The starting design was an antibody Fv directed at a DUF2384 domain-containing protein from Pseudomonadota.

Target sequence: MRETLIVRAEDIRAARLCFQGARPWFRRHGLDWQAFLAEGLPSEVLAATGDAMALRVIAEAEKRAARMTGED

Starting design: VH: EVKLVESGGGLGQPGGSLRLSCATSGFTFSNHHMNWARQPPGKALEWLGFILKNGPKTTTEYSASVKGRFTISRDNSQGILYLQMNTLRAEDSATYYCARRTSSGGLYWGQGTSVTVSS VL: DVLMTQTPLSLPVSLGDQASISCRFSQSPLYVNGVSYVEWYLQKSGQSPKLLIYKTSNRASGVPDRFSGSGSGTDFTLKISRVEAEDLGVYYCFQLNSKTGTFGGGTKLEIK

Folding the sequences together gives this model.
Amino acid sequence: MRETLIVRAEDIRAARLCFQGARPWFRRHGLDWQAFLAEGLPSEVLAATGDAMALRVIAEAEKRAARMTGED
Amino acid sequence: EVKLVESGGGLGQPGGSLRLSCATSGFTFSNHHMNWARQPPGKALEWLGFILKNGPKTTTEYSASVKGRFTISRDNSQGILYLQMNTLRAEDSATYYCARRTSSGGLYWGQGTSVTVSS
Amino acid sequence: DVLMTQTPLSLPVSLGDQASISCRFSQSPLYVNGVSYVEWYLQKSGQSPKLLIYKTSNRASGVPDRFSGSGSGTDFTLKISRVEAEDLGVYYCFQLNSKTGTFGGGTKLEIK
Repeated sequence: MRETLIVRAEDIRAARLCFQGARPWFRRHGLDWQAFLAEGLPSEVLAATGDAMALRVIAEAEKRAARMTGED
Repeated sequence: EVKLVESGGGLGQPGGSLRLSCATSGFTFSNHHMNWARQPPGKALEWLGFILKNGPKTTTEYSASVKGRFTISRDNSQGILYLQMNTLRAEDSATYYCARRTSSGGLYWGQGTSVTVSS
Repeated sequence: DVLMTQTPLSLPVSLGDQASISCRFSQSPLYVNGVSYVEWYLQKSGQSPKLLIYKTSNRASGVPDRFSGSGSGTDFTLKISRVEAEDLGVYYCFQLNSKTGTFGGGTKLEIK
């Protein structure tokens, strides 16, 4: 397993996006919405879509990860 | 000297409640994420949850084993961390530790308080 | 919750031996600025856990250089180059991920 940032549903909300838009977006990209809700997804999977909204969500996951360290 | 002192342990009844406290000193409490963990007699350590530093709407997360039954809170003005334990079960019998996430990384642990839930 | 496999569960040694303890996680630990947030703790009988290693490979203050941590991805190792009597006890790995924390099941380092 490679090092990876795990993106979670709360990162979508932090990016000010809603689940009504996110769920069909997951379907269009062949991504499992229920697995995402349960376990999150590697950021690389989302980044591979090239979608600007996915990049915004990844940026929020990065902020959350940094906050989790307690080092700021 | 940094100190973390847990209290509030003792006997509990199945389905009942207990509230544990962790009194802290020797550091700026509000600048640190705080954690609870437990260890049943003779068994492995189990992480229970954390509460992030900063603000009255501080994020908490919990292990699946206690989510919905236990609540972590903090009083930054008094430097006290709390664990509210509801719907107690026999498997909650353990030594409970509070732990501070230090600025360099890692956890600094208190000495623990014992909880026994009668079957 | 992240599943973690810590091996071995019991590690009998003679004093002076090298010891190696492994942890494997079902999900990558928190990874920020090129650093995985994996920690190692020693718990001696009747005591609270004490930090040995943080951020995969950094020794905590006062920890002898015979302790070393390494790893990447989901596989991490603690090594003790020459076991001393004071090193006996139960070792735990711990990972912080982007949501929760998880301890390994522990490794009891004990004399043969």

Binder residues carry the prefix H: (heavy) or L: (light), target residues carry none, and numbering is sequential along each chain. All structures were computed, and each substitution's effect was inferred from those predictions rather than measured.

The Fv sat on the target's last helix and its tail. L:L30 and L:V32 covered the helix around A65 and T69, while H:F50 and L:L96 met M68. H:H33 and H:K53 hydrogen-bonded to target backbone, L:Y37 and L:K55 held E71, and L:S98 reached R8 and R64. This design was the first baseline, the best so far against which each step was judged.

## Step 1: L:Y37F

With L:Y37F, predicted association deteriorated sharply. The CDR-L1 tyrosine had lain against T69 and E71 and hydrogen-bonded to the latter. Phenylalanine lacks only the hydroxyl, yet the variant could not be placed reliably, suggesting that this bond mattered.

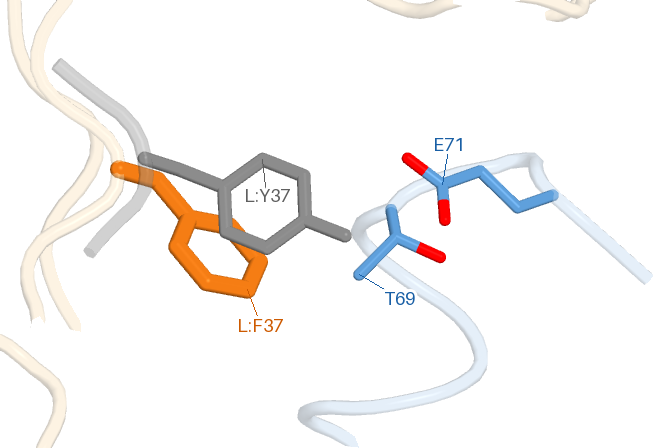
L:Y37F laid onto the earlier pose beside T69 and E71, with the old side chain gray, the new one orange and target residues blue. Here and below, any dashes link polar atoms that lie close in one sampled model; the text follows the consensus of the predictions, so the two can differ.

## Step 2: L:Y31I

L:Y31I was predicted to bind worse than the baseline. Isoleucine still touched E3, but L:V32 lost A66 and L:S98 lost its backbone hydrogen bond to R64. The ring may have helped seat CDR-L1.

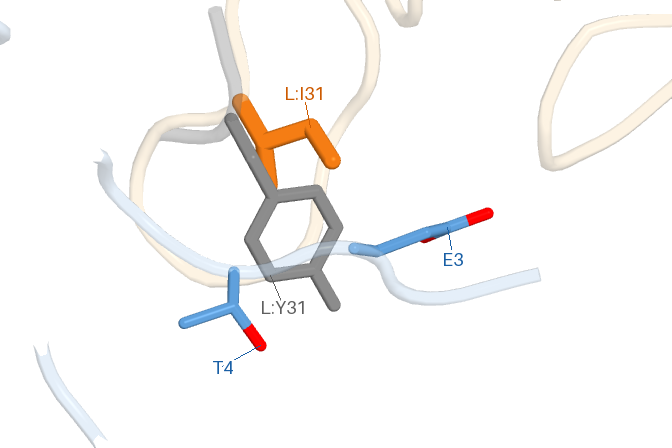
L:Y31I near E3 and T4.

## Step 3: L:V32Y

L:V32Y had no net effect on predicted binding. Tyrosine covered A65, A66 and T69 as valine had, while L:Y31 gained T4 and L:S72 gained E3. There was evidently room for a ring, but the baseline stayed.

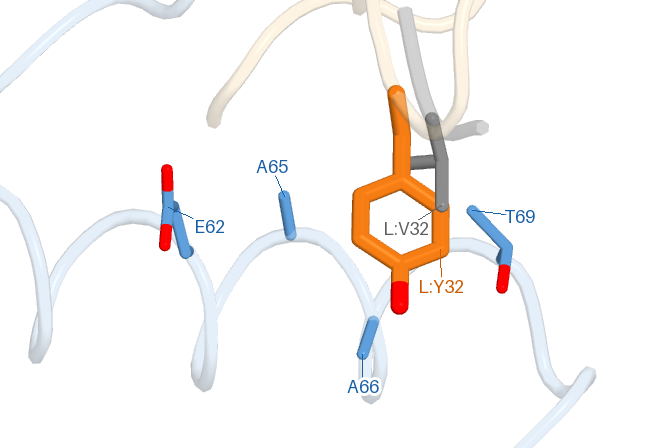
L:V32Y beside A65, A66 and T69.

## Step 4: H:G55E

For H:G55E, the expected strength of binding persisted. This CDR-H2 glycine had made no steady contact, and glutamate only grazed R67, apparently too loosely to profit from the opposite charge. It was not kept.

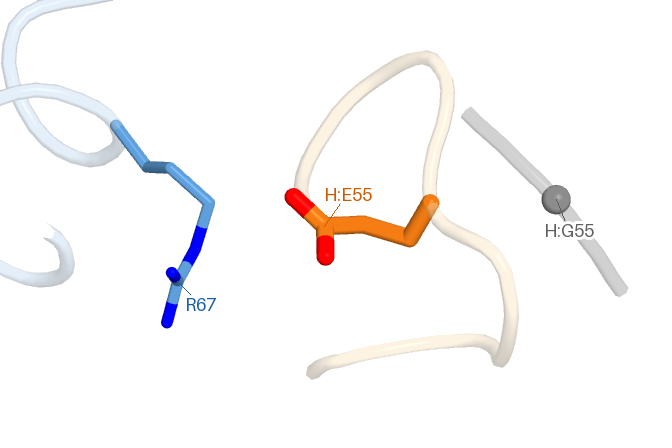
H:G55E near R67.

## Step 5: H:F50I

With H:F50I, modelled association seemed to hold. The smaller CDR-H2 side chain nearly let go of M68, but H:L52 met R67, perhaps compensating. L:S98 traded its hydrogen bond to R8 for one to R64. The baseline retained phenylalanine.

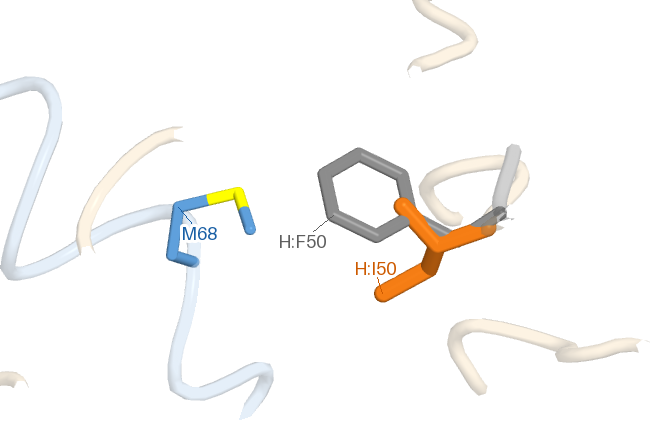
H:F50I beside M68.

## Step 6: L:L30I/L:Y37Q

L:L30I/L:Y37Q fell far below the baseline in predicted binding. No dependable pose emerged. Isoleucine reshaped the side chain covering A65, M68 and T69, and glutamine removed the ring beside E71. Step 1 suggested that losing the tyrosine could have sufficed.

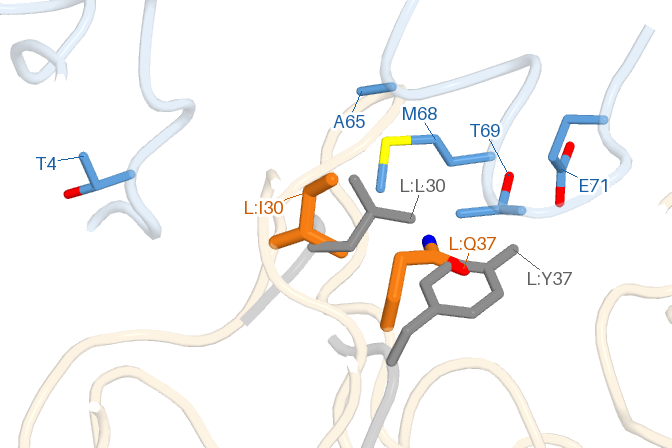
L:L30I/L:Y37Q near A65, M68, T69 and E71.

## Step 7: H:H33W

H:H33W brought a severe impairment of predicted binding. The CDR-H1 histidine had hydrogen-bonded to the backbone of R67 and G70, where the helix ends. Tryptophan left the pose uncertain, and was probably too bulky for so close an approach.

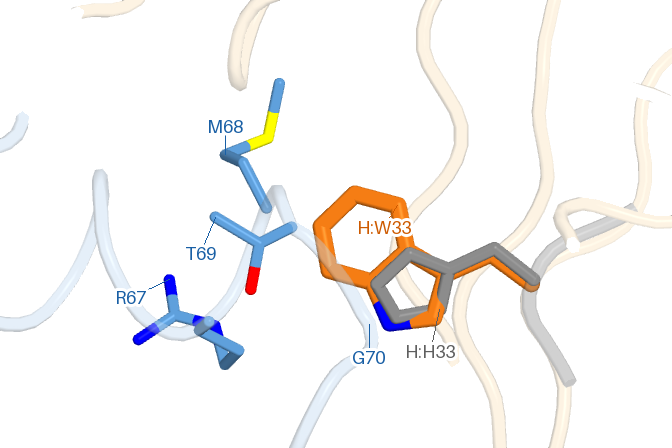
H:H33W laid onto the earlier pose near R67, M68 and G70.

## Step 8: L:L30P/L:S98A

For L:L30P/L:S98A, expected binding strength shrank greatly. Proline replaced the leucine lying on the helix and may have distorted CDR-L1, while alanine removed the CDR-L3 hydroxyl that bonded to R8. The variant had no convincing pose, and either change could have been responsible.

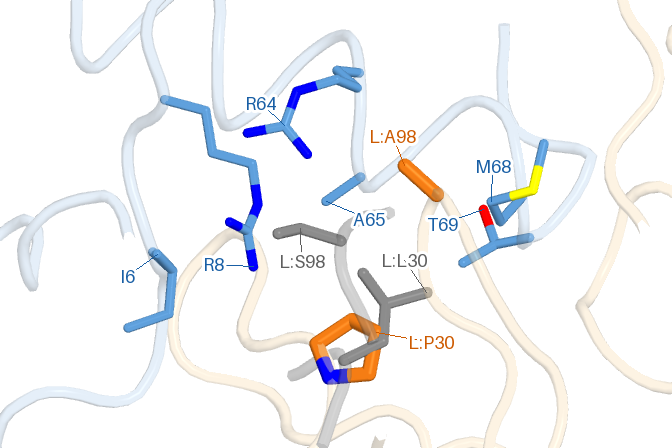
L:L30P/L:S98A near R8, R64, A65 and M68.

## Step 9: L:V32Y/L:S98D

With L:V32Y/L:S98D, predicted association improved. Tyrosine again covered A65, A66 and T69. Where serine had offered hydrogen bonds, aspartate formed salt bridges with both R8 and R64, one carboxylate serving two arginines. Since L:V32Y alone had been neutral, the gain probably came from the aspartate. Both substitutions entered the baseline.

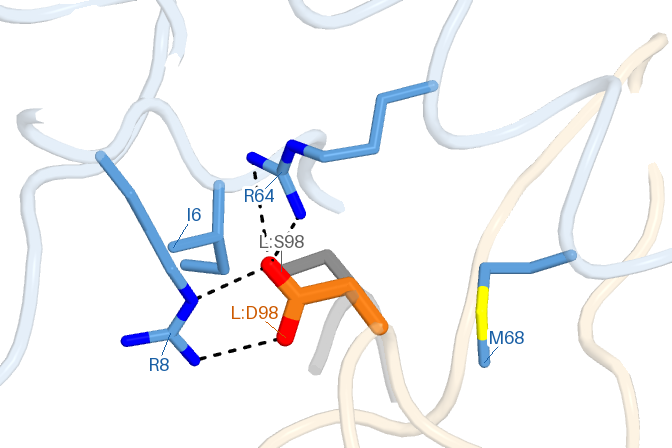
L:S98D beside R8 and R64.

## Step 10: L:Y32R/L:D98T

L:Y32R/L:D98T was expected to bind far worse than the new baseline. Arginine put a charge at the position facing A65 and A66, and threonine gave up both salt bridges. The complex could not be modelled with confidence, and the two effects could not be separated.

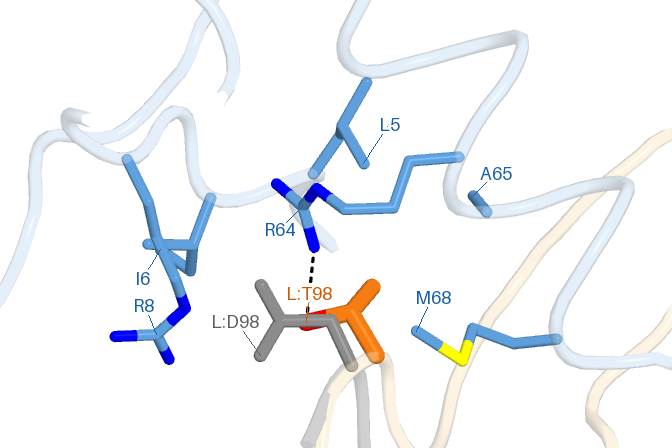
L:D98T near R8 and R64.

## Step 11: H:H33Y/L:D98T

H:H33Y/L:D98T heavily impaired predicted binding. A larger ring replaced the histidine at the helix end, as in step 7, and the carboxylate between R8 and R64 was again missing. Either could explain why no clear pose was found.

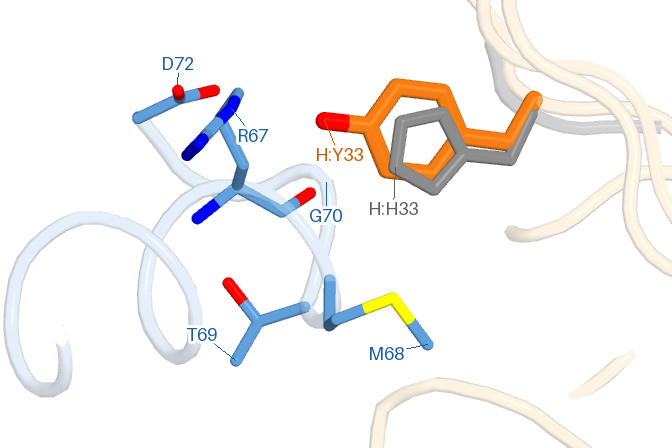
H:H33Y laid onto the earlier pose near R67, M68 and G70.

## Step 12: H:R101S/L:K99Y

For H:R101S/L:K99Y, computed binding strength dropped steeply. H:R101, in CDR-H3, had only brushed T69, and L:K99, in CDR-L3, had rested against R8 despite their like charges. Removing that repulsion might have helped, yet the pose became unreliable. The contacts did not explain why.

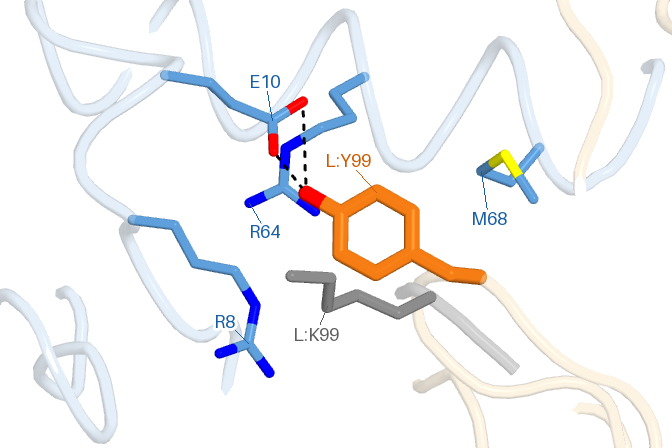
L:K99Y near R8, E10 and R64.

## Step 13: L:N97W/L:D98A

With L:N97W/L:D98A, predicted association deteriorated badly. Tryptophan added bulk where asparagine had skimmed M68, and alanine could not pair with R8 or R64. No secure placement emerged, possibly through crowding, lost charge or both.

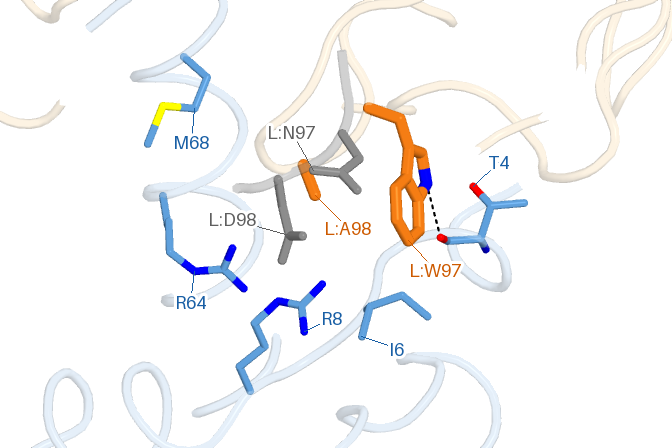
L:N97W/L:D98A near R8, R64 and M68.

## Step 14: L:Y37K/L:D98I

L:Y37K/L:D98I was predicted to be much weaker than the baseline. Lysine might have paired with E71, but it sacrificed the ring against T69, while isoleucine offered the two arginines only hydrocarbon. With both polar anchors altered, the pose was left undetermined.

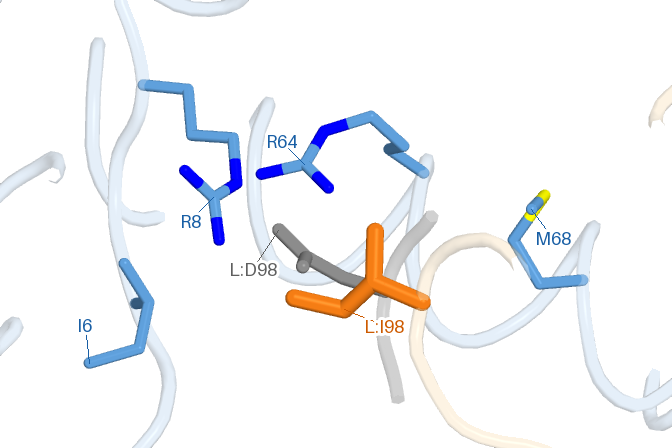
L:D98I near R8 and R64.

## Step 15: L:Y37N/L:D98Q

L:Y37N/L:D98Q led to a large loss of predicted binding. Both amides can hydrogen-bond, but asparagine is much shorter than the tyrosine that reached E71, and glutamine has no charge for R8 and R64. No trustworthy pose resulted, suggesting that polarity alone could not replace both residues.

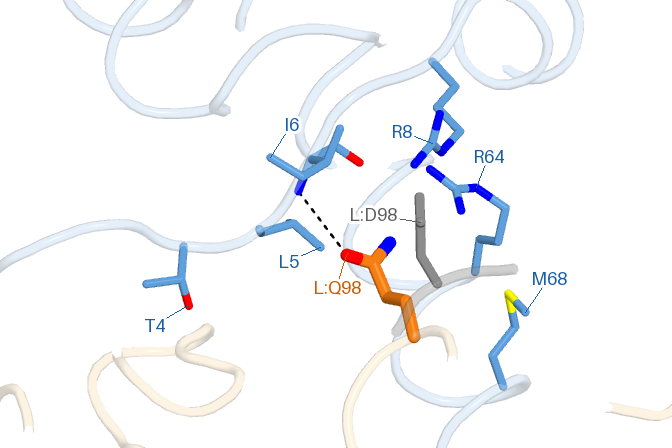
L:D98Q near R8 and R64.

## Step 16: H:H33N

For H:H33N, the expected strength of binding grew. Asparagine hydrogen-bonded to the backbone of R67 and M68, instead of R67 and G70. H:L52 settled against R67 and H:R101 against T69, while three light-chain packing contacts faded: L:L30 with M68, L:Y32 with T69 and L:Y37 with E71.

The last turn of a helix exposes backbone carbonyls, and a compact amide probably served them better than a ring did, in keeping with the poor showing of the bulkier variants. This became the baseline.

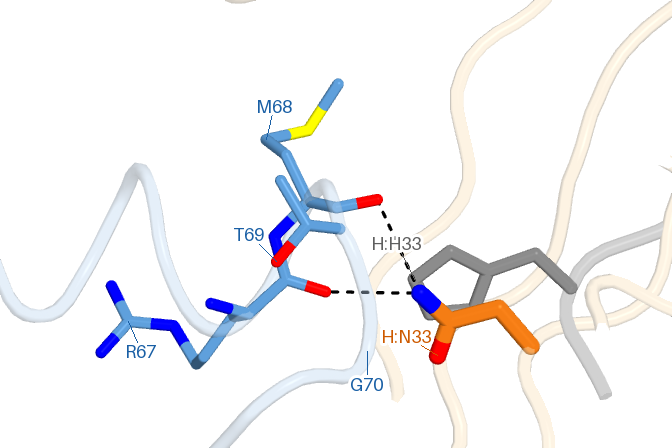
H:H33N beside R67, M68 and G70.

## Step 17: L:Y37R/L:L96I

With L:Y37R/L:L96I, predicted association weakened. Arginine kept the contact with T69 and replaced the hydrogen bond to E71 with a salt bridge. However, isoleucine in CDR-L3 scarcely reached M68, and H:R101 lost T69. The looser packing may have outweighed the new charge pair, though neither substitution was tested alone.

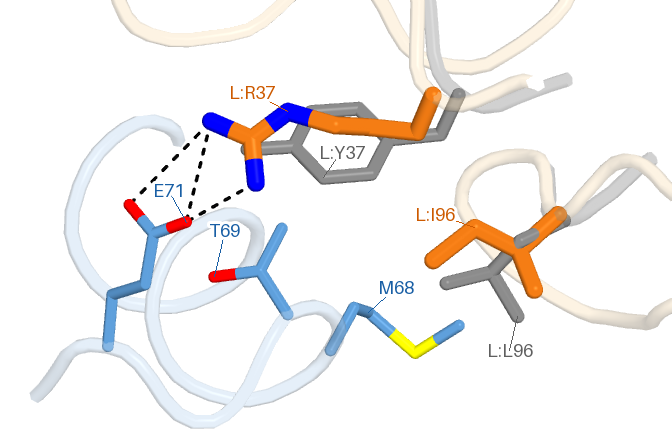
L:Y37R/L:L96I near M68, T69 and E71.

## Step 18: L:L30Q/L:Y37F

L:L30Q/L:Y37F was computed to bind far worse than the baseline. Glutamine lay against A65, which leucine by then touched only lightly, and phenylalanine met T69 and E71 without the hydrogen bond. The light chain gained contacts with I6, T69 and E71, but H:K53 lost its packing against G70 and H:R101 lost T69. As in step 1, the missing hydroxyl was a likely cause.

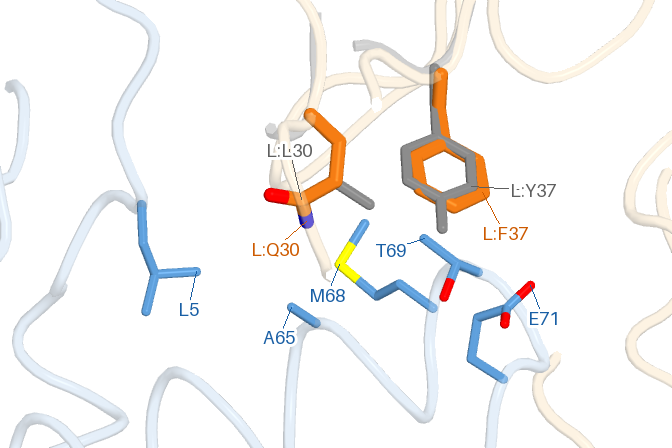
L:L30Q/L:Y37F near A65, T69 and E71.

## The resulting design

The best design was that of step 16, carrying H:H33N/L:V32Y/L:S98D. It had a confidently modelled interface and was predicted to bind far better than the start.

Final design: VH: EVKLVESGGGLGQPGGSLRLSCATSGFTFSNHNMNWARQPPGKALEWLGFILKNGPKTTTEYSASVKGRFTISRDNSQGILYLQMNTLRAEDSATYYCARRTSSGGLYWGQGTSVTVSS VL: DVLMTQTPLSLPVSLGDQASISCRFSQSPLYYNGVSYVEWYLQKSGQSPKLLIYKTSNRASGVPDRFSGSGSGTDFTLKISRVEAEDLGVYYCFQLNDKTGTFGGGTKLEIK

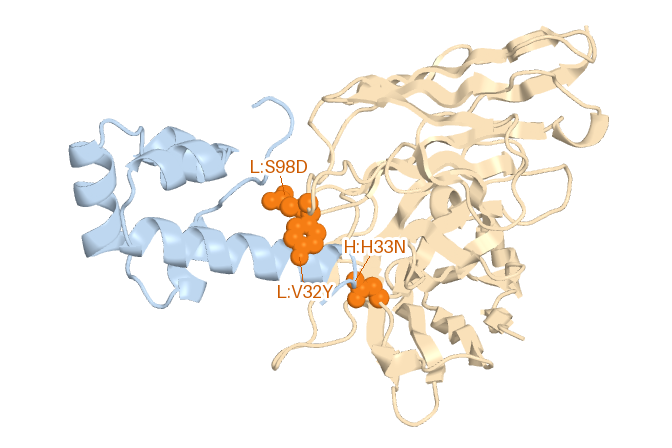
The final complex, with the target pale blue, the binder pale orange and the side chains that differ from the start as orange spheres.

The predictions favored three polar anchors: aspartate at L:98 between R8 and R64, a compact asparagine at H:33 for the backbone of R67 and M68, and tyrosine at L:37, its ring against T69 and its hydroxyl on E71. H:K53 and L:K55, never varied, added salt bridges to D72 and E71.

Around these anchors, the favored design kept leucine at L:96 against M68, and tyrosine did better than isoleucine at L:31 beside E3. There was latitude at L:32, where valine or tyrosine covered the helix alanines, and at H:50, where phenylalanine or isoleucine served.

The predictions argued against large rings at H:33, against losing the L:37 hydroxyl, and against giving up the charge at L:98, although that charge was only ever removed alongside another substitution. A new charge was not enough in itself: the one that appeared to pay engaged two target arginines directly.